How does a small protein grip a surface that mixes exposed aromatic and aliphatic side chains in strands and loops with a scattering of acidic ones? It has to cover the greasy patches while leaving nearby charges with water or a suitable partner. The target here is a DUF6188 family protein from Intrasporangium, possibly a single domain of it, and every mutation is made in an 80-residue minibinder.

Target sequence: MIPSLSDKVLEIAKLDFALMLWTEDNWQITLAGDAVIRRPDHVAERVDTTAQEDQPPESVRALIGRKITGLSVSDRGDLTLSLDDIVIECPVGVDYESWQLNGPRGEIIVCGPGGRLTEWGPRRD

Starting binder: SPNYYGSPNFQKVERIKRIIRKLIKEAKAKGLDVEFFIDFLRRHAAMPESPDPEKAIKELLELGEKRLKELQELLKKASQ

All structures and binding effects are computed rather than measured, with a model's score of the interface deciding each comparison.

## Glutamine at 46

What does alanine 46 to glutamine do? The mutant is inferior to the starting design by the score. The longer loop side chain still rests on target Thr118, while binder Asn3 loses target Arg123 and binder Ile24 loses target Tyr96. The extra length seems to buy nothing.

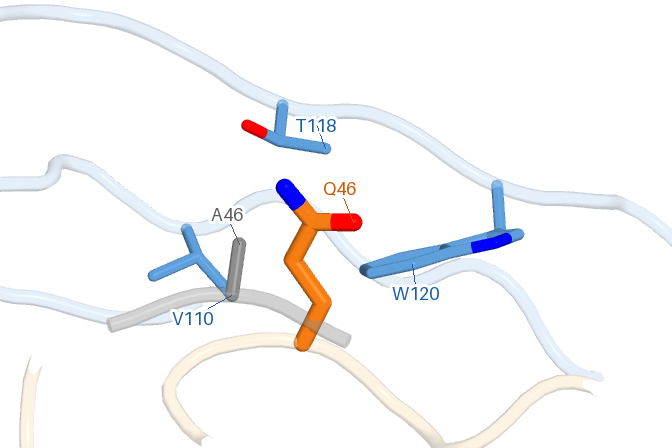
Alanine 46 to glutamine near target Thr118 and Trp120, with the old side chain gray, the new one orange and target residues blue. Each close-up shows one of several predicted models, with close polar atoms joined by dashes; some don't hold up in repeat predictions, and the text doesn't count them.

## Positions 18 and 46

What about arginine 18 to glutamate with alanine 46 to tyrosine? This pair is far inferior, and the model cannot place it reliably. Arg18, in the first helix, ordinarily forms a salt bridge with target Asp16 and lies against target Phe17 and Met20. Glutamate could repel that aspartate, but the bulky tyrosine may also contribute.

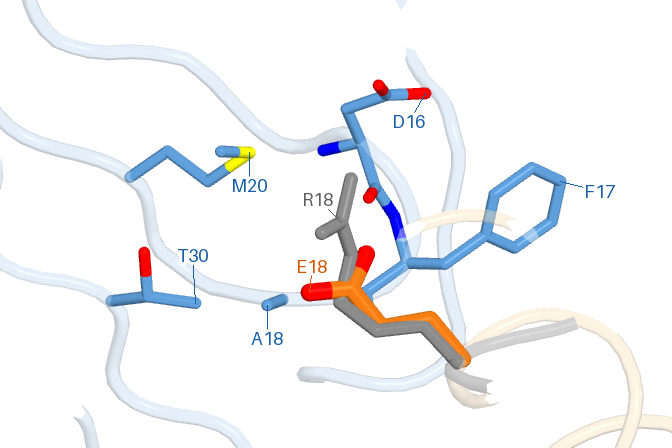
Arginine 18 to glutamate, overlaid on the earlier pose, by target Asp16, Phe17 and Met20.

## Histidine at 38

How does isoleucine 38 to histidine fare? By the score, it is greatly inferior. Both side chains touch target Asp95 from the second helix, though binder Ile24 loses target Tyr96. These contacts hardly explain so large a drop.

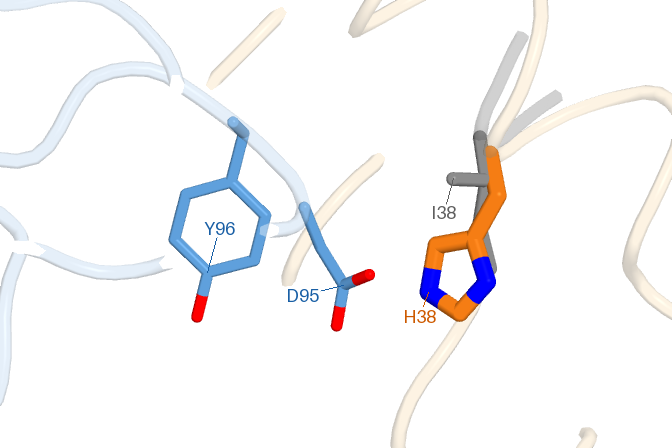
Isoleucine 38 to histidine beside target Asp95 and Tyr96.

## The amino terminus

What follows from serine 1 to glutamine with asparagine 3 to aspartate? The mutant scores as superior and becomes the current lead. Asn3 merely leans on target Arg123, whereas Asp3 adds a salt bridge, and position 1 only grazes the target either way. Charge pairing is the likely benefit, though neither mutation is tested alone.

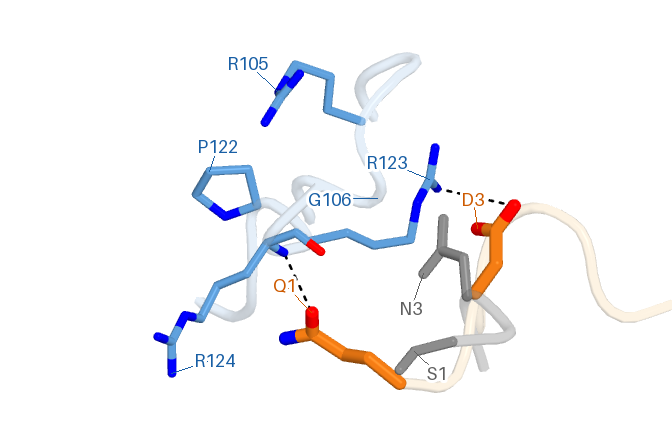
Serine 1 to glutamine and asparagine 3 to aspartate near target Arg123 and Arg124.

## Lysine at 4

What happens with tyrosine 4 to lysine? The result is far inferior to the current lead. The loop tyrosine lies against target Trp120, but lysine moves to target Asn26, and binder Asp3 stops packing against target Arg123. The aromatic contact may help position this loop.

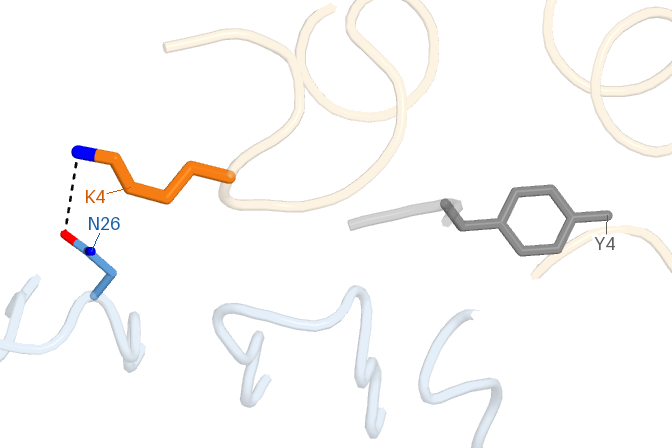
Tyrosine 4 to lysine near target Asn26, with the old binder overlaid on the new pose.

## Glycine at 46

And alanine 46 to glycine? It is superior by the score and is carried forward. The side-chain contact with target Thr118 gives way to a backbone hydrogen bond to target Glu97. Binder Lys17 also pairs with that glutamate, and binder Met47 reaches target Thr118, although some contacts with target Val94 and Asp95 disappear. Given glutamine's showing, this loop plausibly benefits from less bulk or more flexibility.

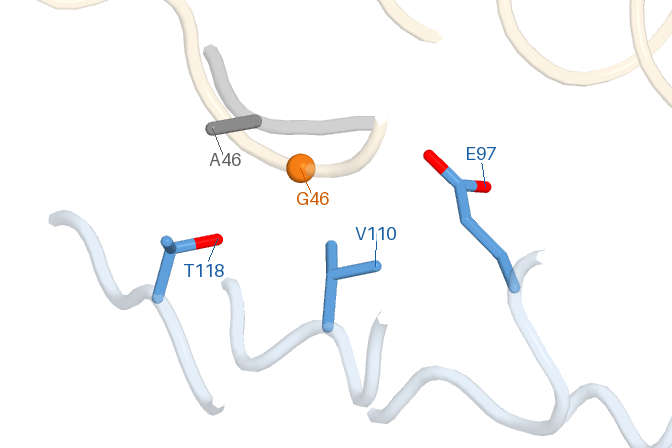
Alanine 46 to glycine among target Glu97, Val110 and Thr118.

## Aspartate at 45

How does alanine 45 to aspartate compare? The score rates it far inferior. Alanine sits against target Pro113, while aspartate finds no lasting partner. The pose shifts, breaking the salt bridges from binder Lys17 and Arg42 to target Glu97 and Asp95. In this version of the loop, an acid seems hard to accommodate.

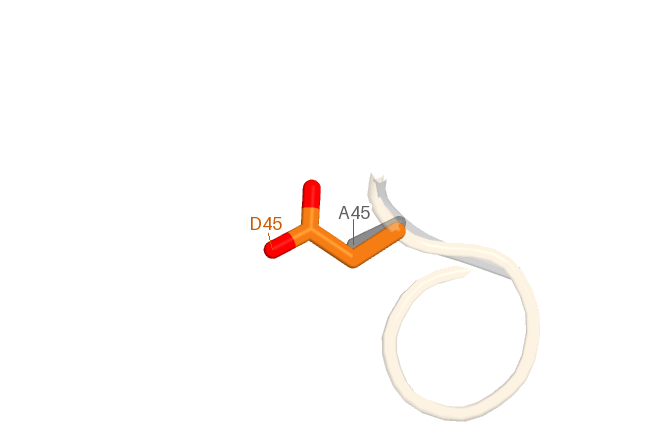
Alanine 45 to aspartate, with the old binder overlaid on the new pose and no target residue near enough to draw.

## Along the first helix

What comes of glutamine 11 to serine, glutamate 14 to aspartate and lysine 25 to glutamate? Together they are greatly inferior. The binder docks differently, with neither shortened side chain holding the target, so Glu14's hydrogen bond to target Gln100 is gone. Position 25 moves from the fringe of target Thr50 to target Asp95, a like charge. Any of these could matter.

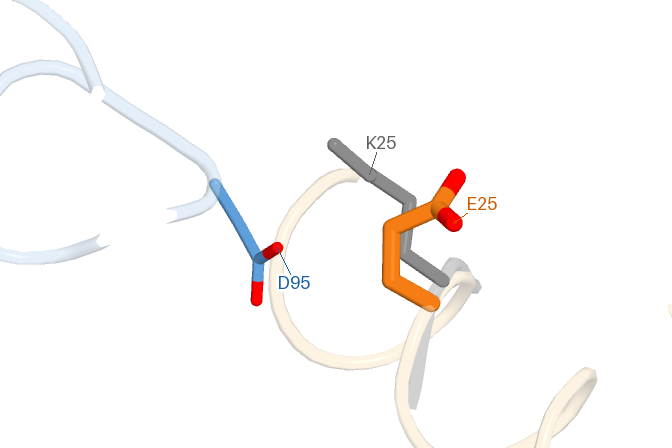
Lysine 25 to glutamate beside target Asp95, with the old binder overlaid on the new pose.

## Positions 5, 45 and 47

What about tyrosine 5 to arginine, alanine 45 to aspartate and methionine 47 to proline? This mutant is superior by the score and takes over as the current lead. Where tyrosine rests on target Gly103, arginine hydrogen-bonds to the backbone of target Asn26, Asn102 and Gly103, and to the Asn26 side chain. Pro47 retains target Ile108 and Trp120 but gives up Thr118. Asp45 leaves target Pro113 for Val110, close to the like-charged Glu97.

In the shifted pose, binder Lys25 and Lys28 pair with target Asp34 and Asp95. Since Asp45 alone does poorly, its companions probably offset it or change its surroundings.

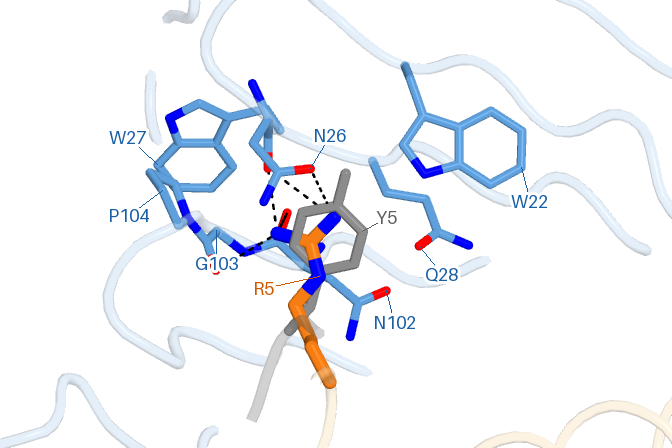
Tyrosine 5 to arginine among target Asn26, Asn102 and Gly103.

## Positions 15, 21 and 45

How do arginine 15 to methionine, arginine 21 to valine and aspartate 45 to phenylalanine perform? They are far inferior to the current lead. Met15 keeps target Phe17 without the Asp16 salt bridge, and Val21 keeps target Tyr96 without Ala32. Phe45 trades target Val110 and Glu97 for Gly112 and Pro113. Removing that like-charge pairing evidently does not outweigh the combined costs.

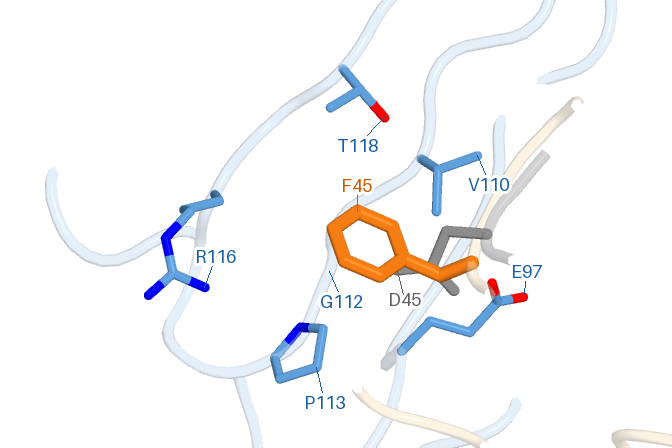
Aspartate 45 to phenylalanine near target Glu97, Gly112 and Pro113.

## Positions 18 and 24

What is the effect of arginine 18 to lysine with isoleucine 24 to alanine? The score finds the mutant inferior. Lys18 touches target Phe17 and Ala18 but lacks arginine's bonds to Asp16 and its contact with Met20. Ala24 no longer reaches target Tyr96. Either the polar or the hydrophobic loss could be responsible.

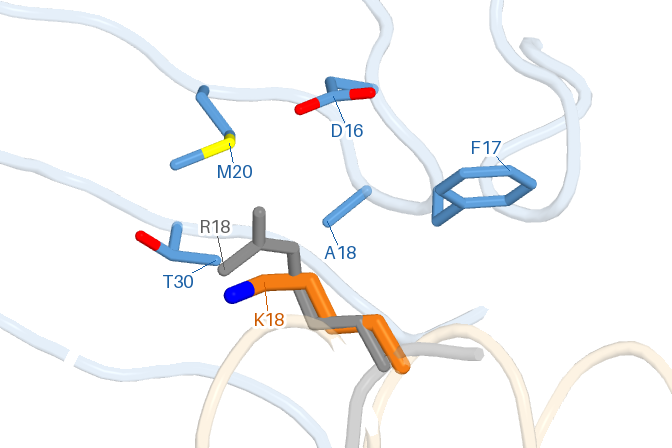
Arginine 18 to lysine near target Asp16, Phe17 and Ala18.

## Lysine at 15

What does arginine 15 to lysine change? The score is essentially level, so the current lead stays. Lysine preserves both the salt bridge to target Asp16 and the packing on Phe17, as its charge and long chain allow.

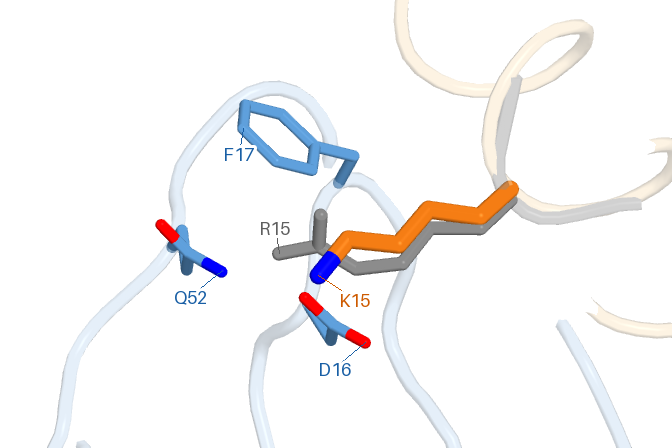
Arginine 15 to lysine beside target Asp16 and Phe17.

## Leucine at 15

And arginine 15 to leucine? It scores about the same, and the current lead is kept. Leucine covers target Phe17 without pairing with Asp16, while binder Arg42 gains a salt bridge to target Asp95. The charge at 15 therefore looks dispensable.

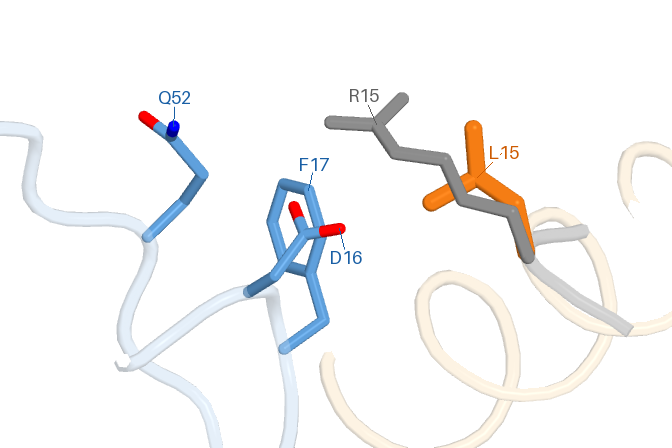
Arginine 15 to leucine beside target Asp16 and Phe17.

## Positions 1, 3 and 47

What about glutamine 1 to serine, aspartate 3 to asparagine and proline 47 to methionine? Restoring these starting residues is inferior by the score. Gln1's hydrogen bond to the target Gly121 backbone goes, as does Asp3's salt bridge to target Arg123, and binder Arg5 loses its bonds to target Asn26. Met47 still covers target Ile108 and Trp120, so a loosened terminus is a plausible cause.

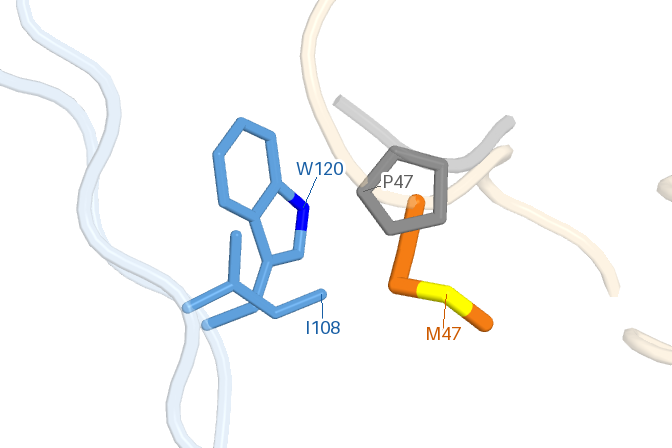
Proline 47 to methionine against target Ile108 and Trp120.

## Positions 5 and 15

How does arginine 5 to proline fare alongside arginine 15 to isoleucine? The mutant is greatly inferior. Proline touches target Gly106 and Ile108 but cannot donate arginine's hydrogen bonds, and Ile15 lets go of target Asp16 and Phe17. Leucine's tolerance at 15 points toward position 5, although isoleucine is not tested separately.

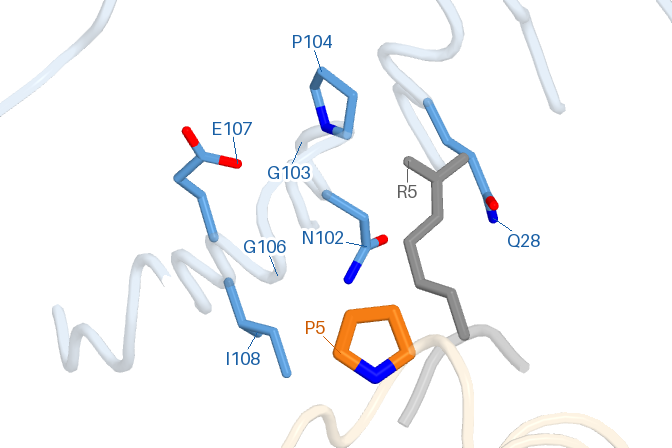
Arginine 5 to proline near target Asn102, Gly106 and Ile108.

## Positions 15, 25 and 45

What results from arginine 15 to asparagine, lysine 25 to glutamine and aspartate 45 to leucine? The score is far inferior, and no trustworthy pose emerges. The mutations remove the charges that pair with target Asp16 and Asp34 and replace the residue touching target Val110. Their separate effects are unknown.

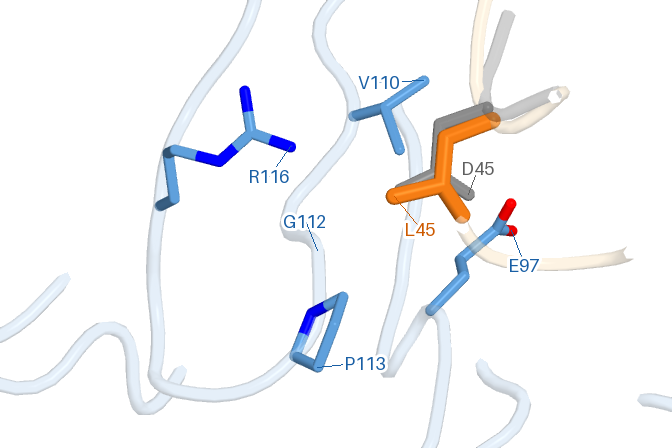
Aspartate 45 to leucine, overlaid on the earlier pose, near target Glu97 and Val110.

## Positions 18 and 41

What about arginine 18 to lysine with leucine 41 to histidine? By the score, this is far inferior. Lys18 keeps the salt bridge to target Asp16 but not the backbone hydrogen bond. His41, in the second helix, keeps target Tyr96 and adds Pro113 and a hydrogen bond to Glu97. However, the pose shifts and binder Asp3 loses its salt bridge to target Arg123, so the local gains may come at a distant cost.

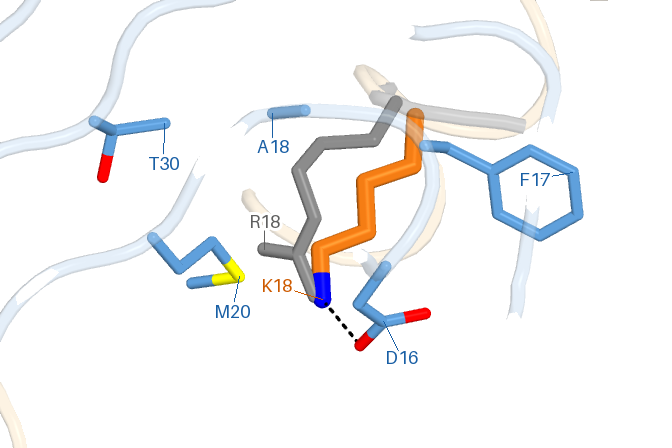
Arginine 18 to lysine by target Asp16, Phe17 and Met20.

## What the target asks of a binder

The best design carries Gln1, Asp3, Arg5, Asp45, Gly46 and Pro47. It is far superior to the start by the score, with a confidently predicted interface.

Final binder: QPDYRGSPNFQKVERIKRIIRKLIKEAKAKGLDVEFFIDFLRRHDGPPESPDPEKAIKELLELGEKRLKELQELLKKASQ

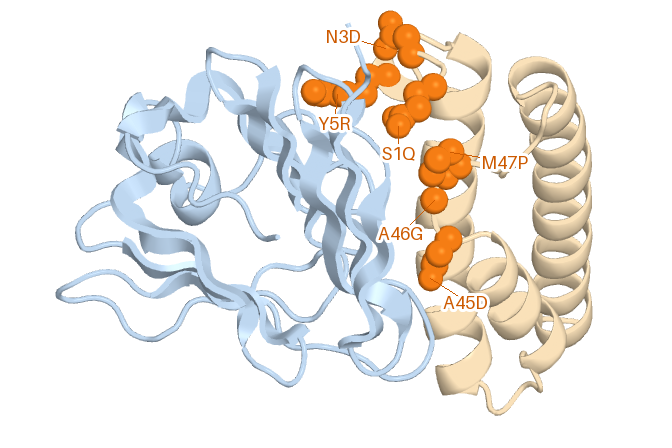
The final complex, with the target pale blue, the binder pale orange and side chains that differ from the start as orange spheres.

The predictions favor a binder with an acid at 3 for target Arg123, tyrosine rather than lysine at 4, and arginine at 5 donating hydrogen bonds around target Asn26 and Asn102. On the first helix, they favor keeping Glu14 for target Gln100, Arg18 for target Asp16 and Phe17, and lysines at 25 and 28 for target Asp34 and Asp95. Position 15 accepts arginine, lysine or leucine against target Phe17.

Binder Arg21, Ile24 and Leu41 supply the packing on target Tyr96, with binder Ile38 and Arg42 at neighboring target Asp95. The later loop does best with glycine at 46 and a nonpolar residue at 47 over target Ile108 and Trp120.

The predictions discourage glutamine at 46, histidine at 38 and aspartate at 45 without its accompanying mutations. They also disfavor acids at 18 or 25 and proline at 5, though that evidence comes only from combined mutations.